Substitutions in a minibinder against a DsrE family protein

The target was a DsrE family protein from a Theionarchaea archaeon.

Target sequence: MRIGIMLLTGPYQCESSDTVLHVVEAFLRKGHIVEGVFLFMDGVYNMNKYVNPSGERSIVELMDRVGERVPITACSACAQFRGMKKEFSTKNITLGGLGDLVRLMQKCDRFLVFGG

Starting binder sequence: RTLRVYESDAGLSPFLRAMLEAAAKRGVTVNVFTVKDDDDDDDDESREERLREEVRRVLRVVEQ

Folding the sequences together gives this model.
Amino acid sequence: MRIGIMLLTGPYQCESSDTVLHVVEAFLRKGHIVEGVFLFMDGVYNMNKYVNPSGERSIVELMDRVGERVPITACSACAQFRGMKKEFSTKNITLGGLGDLVRLMQKCDRFLVFGG
Amino acid sequence: RTLRVYESDAGLSPFLRAMLEAAAKRGVTVNVFTVKDDDDDDDDESREERLREEVRRVLRVVEQ
Repeated sequence: MRIGIMLLTGPYQCESSDTVLHVVEAFLRKGHIVEGVFLFMDGVYNMNKYVNPSGERSIVELMDRVGERVPITACSACAQFRGMKKEFSTKNITLGGLGDLVRLMQKCDRFLVFGG
Repeated sequence: RTLRVYESDAGLSPFLRAMLEAAAKRGVTVNVFTVKDDDDDDDDESREERLREEVRRVLRVVEQ
């Protein structure tokens, strides 16, 4: 099964970032194809390498490791509205637009939306 | 195919909802998992169990 994922909420905002991390791992372990993860609205905070609170498990680093295996795209416009620059992005997450989202959804049998 | 919303769909913007509906019309099965407001329980054990249950729920949905 070909699966796409959208994440609407930031790290430490709710459990949705953790859910996406574990769900992607579970889908890959079951032999599914994860076509990509799209970070939308507040979800773009999951790409920001400066979101690294002392003494906490780093959600952004874990998401970046997922990005080594699965394409992760953060909405560029959403990032701009939140004052984020291109260099804020972690190594394995790409800035993109709604065209990238449409292309992701076109590849998928199932599209899952988390957060909101 | 099918747009499925498993919680209230009042939390999706009209723009996002329209995009998801268009994908569903092209044959993509769409599932939406909204955030539940139950963060008052700070017990690490309870959080881990809630996470496990949510992952199991998502897997059950996808495998149908």

All structures and effects described here are model predictions, and none has been tested by experiment.

1. When L20K, F33W and L51I were made together, predicted binding fell sharply, and the starting design remained the running best. In the binder's first helix, Leu20 had rested against target Phe111 and Val113, whereas lysine found no lasting partner. On the second strand, Trp33 kept target Phe114 but lost Leu112, and in the second helix Ile51 lost target Thr19. A charge facing a hydrophobic patch was a plausible cause, although the three effects could not be separated.

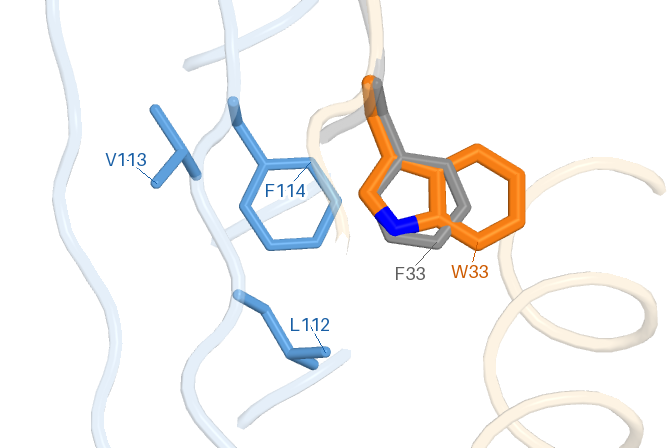
F33W beside target Leu112, Val113 and Phe114, with the old side chain gray, the new one orange and target residues blue. Only one of the repeated predictions is pictured each time, with dashes for its possible hydrogen bonds; the text follows the consensus of the predictions, so the two can differ.

2. The E63Q variant was predicted to engage the target less strongly than the running best did, and was set aside. Glu63, at the end of the binder's second helix, had formed a salt bridge with target Lys30. Neutral glutamine could not, and it lay against target Met41 in a shifted pose. The charge pair may therefore have helped hold the helix in place.

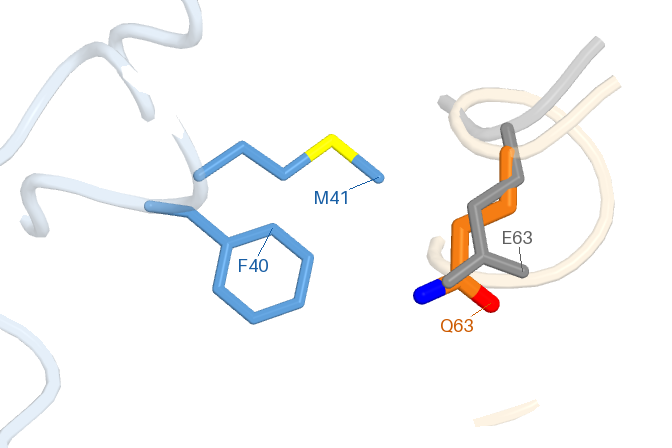
E63Q near target Phe40 and Met41, with the old binder laid onto the new pose.

3. L51F greatly weakened predicted binding and was not kept. Binder Leu51 had sat against target Asp18, Thr19 and His22. The variant could not be placed reliably on the target, so its new contacts were unknown. A rigid ring may have suited this site less well than leucine.

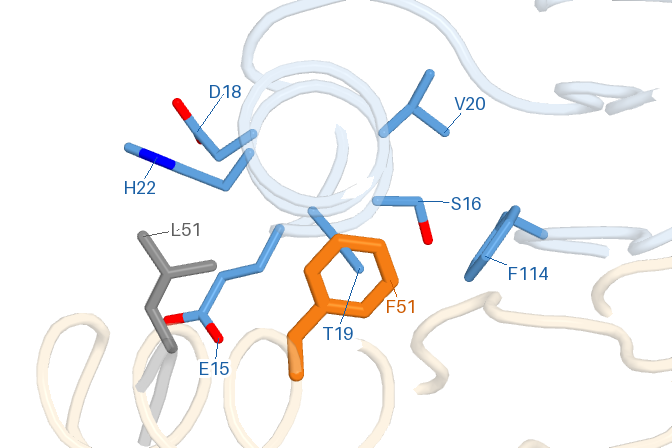
L51F laid onto the earlier design's pose, near target Glu15, Asp18, Thr19 and His22.

4. With N31L, predicted binding went up, and this variant became the running best. Asn31, on the binder's second strand, had hydrogen-bonded to target Arg110. Leucine gave up that bond while preserving the backbone hydrogen bonds to target Phe111 and Val113 and the contact with Leu112. A nonpolar neighbor for Leu112 was apparently worth more than the polar bond, which would have had to compete with water.

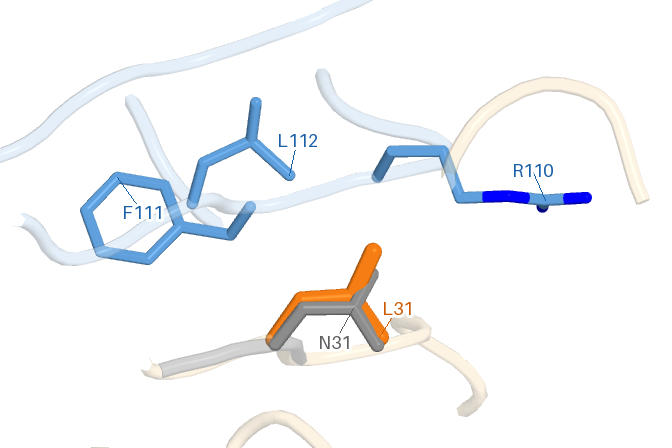
N31L beside target Arg110, Phe111 and Leu112.

5. The F33T variant was expected to bind less strongly than the running best did, and was dropped. Binder Phe33 had covered target Leu112 and Phe114. Threonine still touched Phe114 and added a hydrogen bond to the backbone of target Val113, but it lost Leu112 and the backbone bond to Gly115. A small polar side chain probably left this hydrophobic face poorly covered.

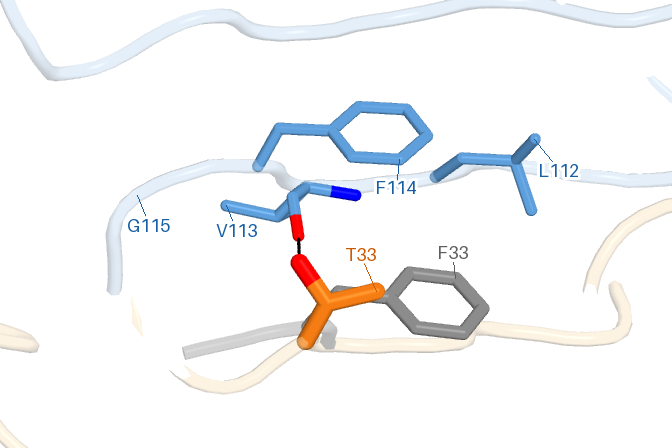
F33T alongside target Leu112, Val113, Phe114 and Gly115.

6. Together, V35I, D37P and E54R strengthened predicted binding, and all three were carried forward. On the binder's strand, Val35 had touched target Cys14 and Gly115, while isoleucine met Glu15, Ser16 and Thr19 and made a backbone hydrogen bond to Gly115. In the following loop, Pro37 grazed target Gln13 and Cys14, where aspartate had had no partner. In the second helix, Glu54 had only brushed target Thr19, whereas arginine hydrogen-bonded to it and formed a salt bridge with Glu15. Trading two acids for a proline and a base plausibly suited this acidic region, though no substitution could be credited individually.

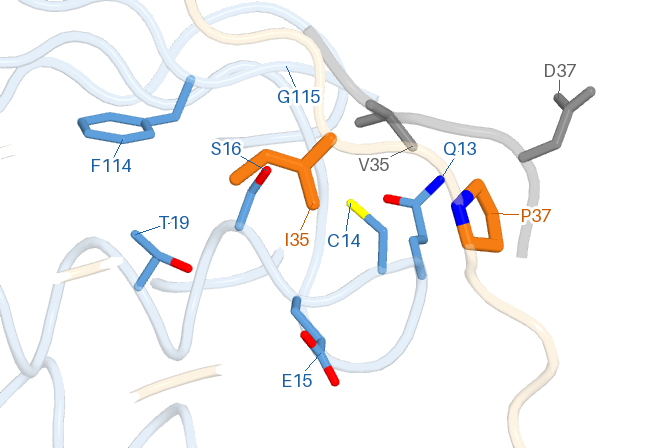
V35I and D37P near target Gln13, Cys14, Glu15, Ser16, Thr19 and Gly115.

7. When T34A was made, predicted binding stayed about level, and the running best kept its threonine. That residue, on the binder's second strand, had lain against the target's terminal Gly116. Alanine only skimmed Gly115 and Gly116, suggesting that the threonine side chain contributed little.

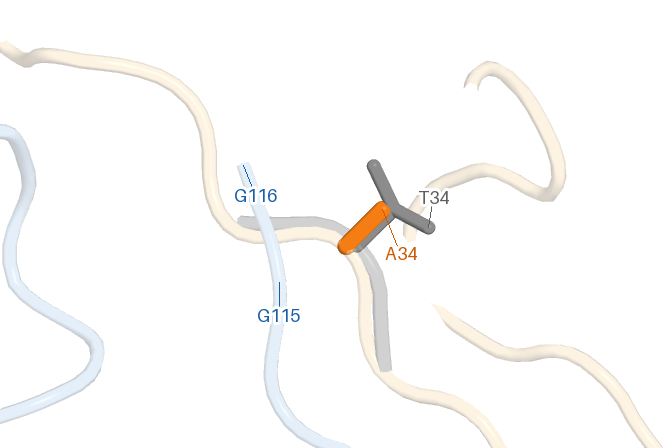
T34A beside target Gly115 and Gly116.

8. The variant carrying A23I, V30F and E63Y was predicted to engage the target far less strongly than the running best did, and was discarded. Binder Ile23 touched target Met105, as alanine had. Phe30 leaned on target Met105 and Phe111, where valine had only grazed the latter. Tyr63 kept contact with target Met1, Lys30 and His32 but gave up the salt bridge. The binder's first helix meanwhile lost contacts with target Met6, Leu98 and Leu101. Added bulk may have displaced that helix, and the missing charge may also have mattered, as in round 2.

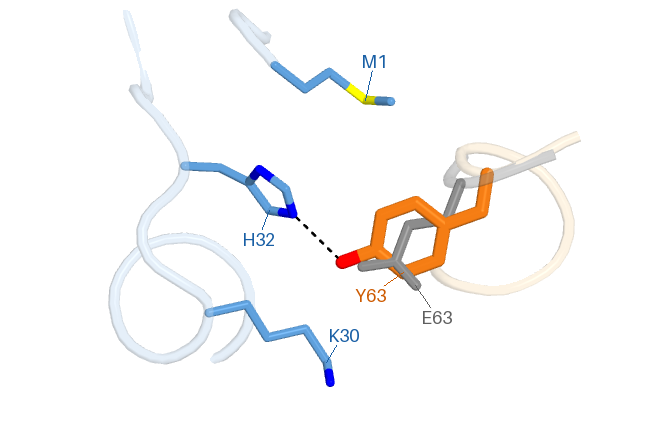
E63Y among target Met1, Lys30 and His32.

9. L3F, L59E and V62A together left predicted binding essentially unchanged and were not adopted. Position 3, on the binder's first strand, engaged the target with neither side chain. In the second helix, Glu59 retained leucine's contacts with target Ala26 and Phe27 and added a salt bridge to Lys30. Ala62 kept target Phe27 and the backbone hydrogen bond to Arg110, but lost valine's packing against Arg110 and Leu112. The effects may have been small or may have cancelled.

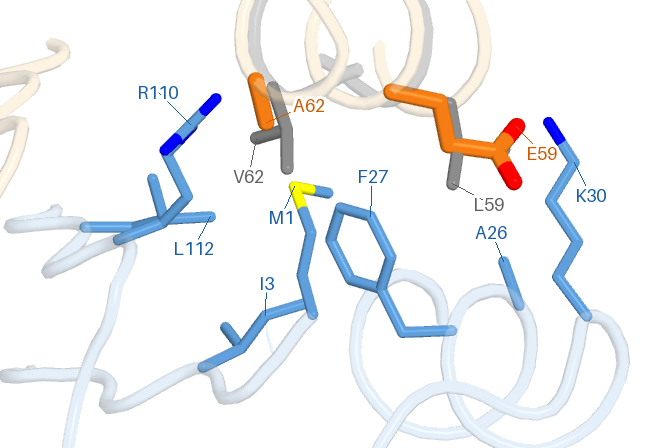
V62A and L59E near target Ala26, Phe27, Lys30, Arg110 and Leu112.

10. With D42L, V61A and V62A, predicted binding rose, giving a new running best. Binder positions 42, in the acidic loop, and 61, in the second helix, had no persistent target contact before or after. This time Ala62 touched both target Phe27 and Leu112 and kept its backbone bond to Arg110. Binder Leu31, Ile35 and Leu59 picked up contacts with target Leu112, Cys14 and Val23, respectively. Smaller side chains may have let the helix settle closer, but V62A had also been part of the level result in round 9, and the source of the gain remained uncertain.

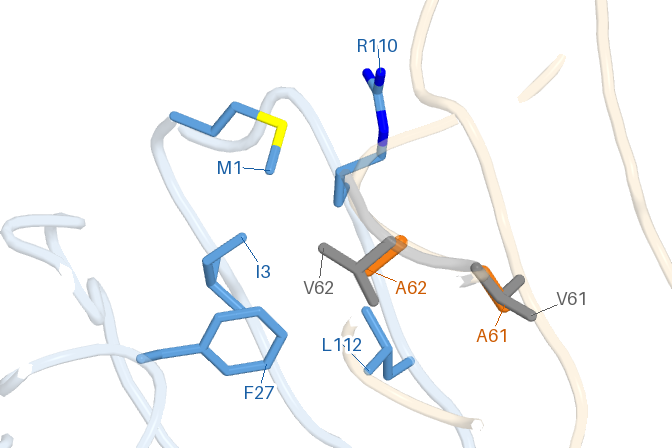
V62A and V61A near target Phe27, Arg110 and Leu112.

11. The variant combining T2R, S8K and K36N was expected to bind less strongly than the running best did, and was not retained. Binder positions 2, on the first strand, and 8, in a loop, stayed clear of the target, while the loop residue at 36 lost its faint contact with target Cys14. Elsewhere, binder Arg54 lost its hydrogen bond to target Thr19, and binder Arg4 approached the like charge of target Arg110. Any effect was thus probably indirect.

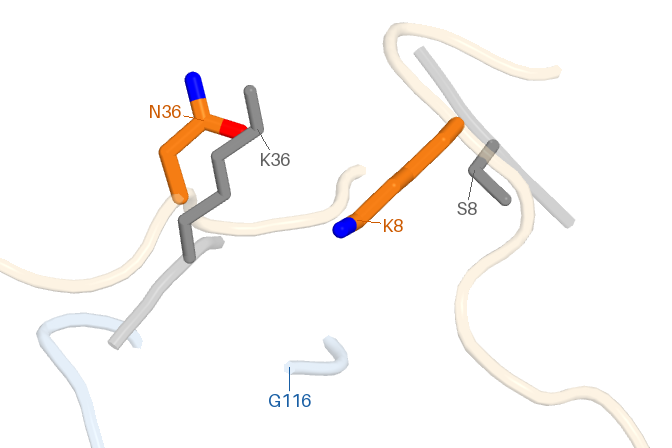
K36N and S8K, with target Gly116.

12. R4E, D40M and V58I together weakened predicted binding severely and were set aside. Neither position 4, on the binder's first strand, nor position 40, in its loop, held a target contact before or after. In the second helix, Ile58 met target Val23 and Phe114 just as valine had. Binder Arg54 lost its hold on target Thr19, but the substituted residues' own contacts did not explain so large a decline.

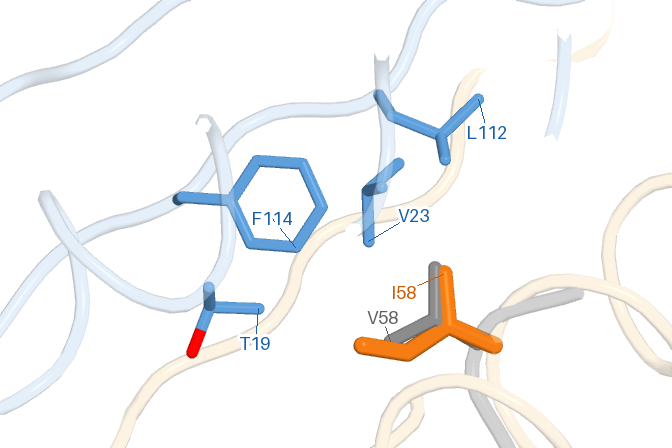
V58I near target Thr19, Val23, Leu112 and Phe114.

13. When V58I was made alone, predicted binding held roughly steady, and the running best kept valine. Isoleucine again sat against target Val23 and Phe114, although binder Leu59 lost Val23 and binder Ala62 lost Leu112. The site seemed to accept an extra carbon without benefit, so V58I by itself did not account for round 12.

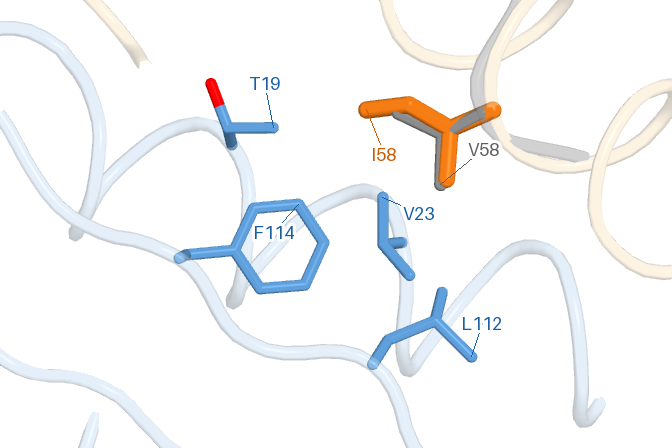
V58I as a single substitution, with target Thr19, Val23, Leu112 and Phe114.

14. The R4E variant was predicted to engage the target less strongly than the running best did, and was dropped. Neither side chain had a stable target partner, yet binder Val28, Val32 and Thr34 lost their contacts with target Arg110, Val113 and Gly116, respectively. The charge reversal may have disturbed the binder's own sheet. The decline was smaller than in round 12, leaving a possible role there for D40M or for the combination.

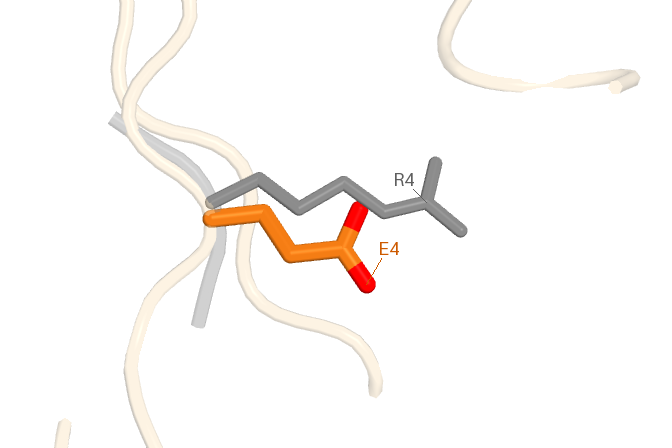
R4E, with no target residue close enough to be drawn.

15. L12G, L51F and R54W together greatly weakened predicted binding and were not carried forward. In a binder loop, glycine removed the light touch of Leu12 on target Leu8 and Val113. Phe51 kept leucine's partners and also reached target Glu15. Trp54 still hydrogen-bonded to target Thr19 but could not form arginine's salt bridge with Glu15, and binder Ile35 lost its backbone bond to target Gly115. L51F had fared badly alone in round 3, so the cost of the other two substitutions was unclear.

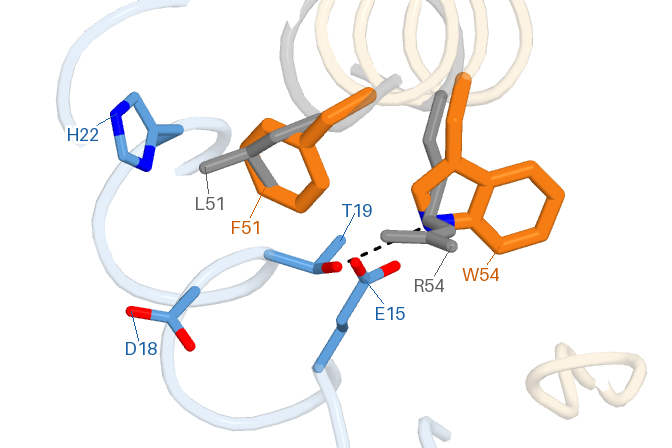
L51F and R54W beside target Glu15, Asp18, Thr19 and His22.

16. With L16I, V32A and R54Y, predicted binding dropped steeply, and the running best stood. In the binder's first helix, Ile16 kept target Leu8 and Phe40 but exchanged Met6 for Met41. On the strand, Ala32 scarcely reached target Val113, against which valine had rested. Tyr54 touched target Thr19 but lost both the hydrogen bond to it and the salt bridge with Glu15. Looser hydrophobic packing and the missing charge could each have contributed.

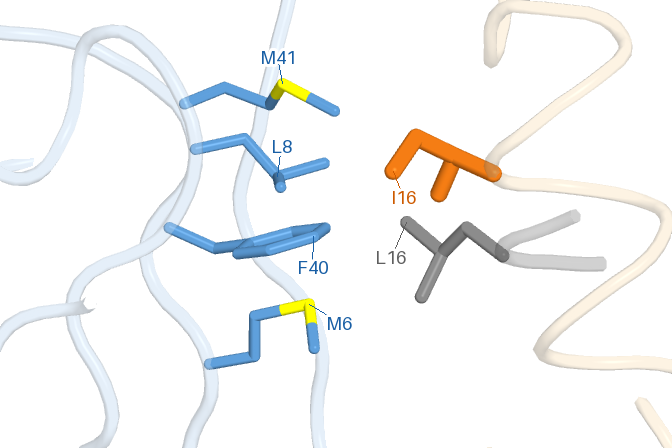
L16I among target Met6, Leu8, Phe40 and Met41.

17. The L20Y variant was expected to bind less strongly than the running best did, and was not adopted. Tyrosine kept target Val113 and reached Met6, but lost Phe111. Binder Leu16 lost target Met6 and Leu8, and binder Phe15 moved from target Leu98 to Phe40. The same rearrangement had accompanied L20K in round 1, suggesting that a longer side chain with a polar tip unseated the first helix.

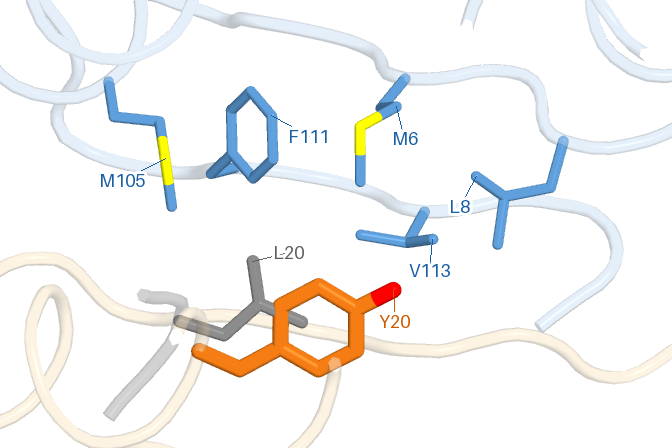
L20Y among target Met6, Leu8, Met105, Phe111 and Val113.

The best design overall came from round 10 and carried N31L, V35I, D37P, D42L, E54R, V61A and V62A. Its interface was modelled with confidence, and it was predicted to bind far better than the starting design.

Final binder sequence: RTLRVYESDAGLSPFLRAMLEAAAKRGVTVLVFTIKPDDDDLDDESREERLRERVRRVLRAAEQ

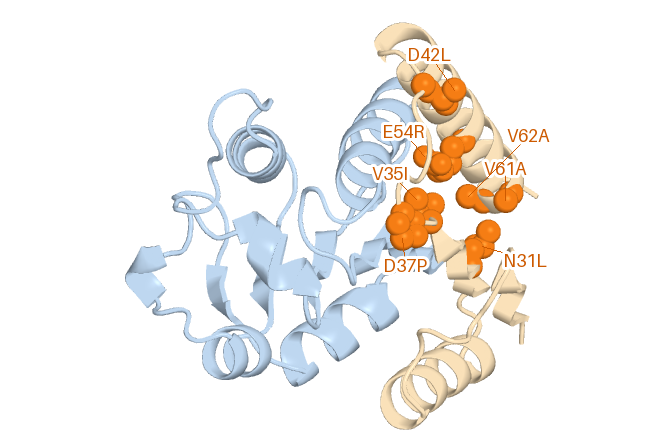
The final complex, with the target pale blue, the binder pale orange and the side chains that differ from the start as orange spheres.

For this target, the predictions favored a binder strand paired through its backbone with target Asp109 to Gly115 and flanked by two helices. Along that strand they favored nonpolar side chains: leucine at 31 against target Leu112, and phenylalanine at 33 across Leu112 and Phe114. Val32 and Ile35 also belonged to the best design, but were never tested singly. In the first helix, binder Phe15, Leu16, Met19, Leu20 and Ala23 covered the hydrophobic surface of target Met6, Leu8, Phe40, Leu98, Leu101, Met105, Phe111 and Val113, with leucine preferred at 20.

In the second helix, the predictions favored aliphatic side chains, with leucine at 51 and either valine or isoleucine at 58, while alanine sufficed at 62. They also favored complementary charges at the two ends of this contact: binder Arg50 and Arg54 faced target Glu15, and binder Glu63 faced target Lys30. The support for Arg54 came only from combined substitutions.

The changes to avoid, on these predictions, were a long polar residue at 20, a small polar one at 33, phenylalanine at 51, loss of the acid at 63 and, less certainly, an aromatic ring at 54 or extra bulk near target Met105. Reversing the charge of binder Arg4 was also disfavored, even though it lay outside the interface.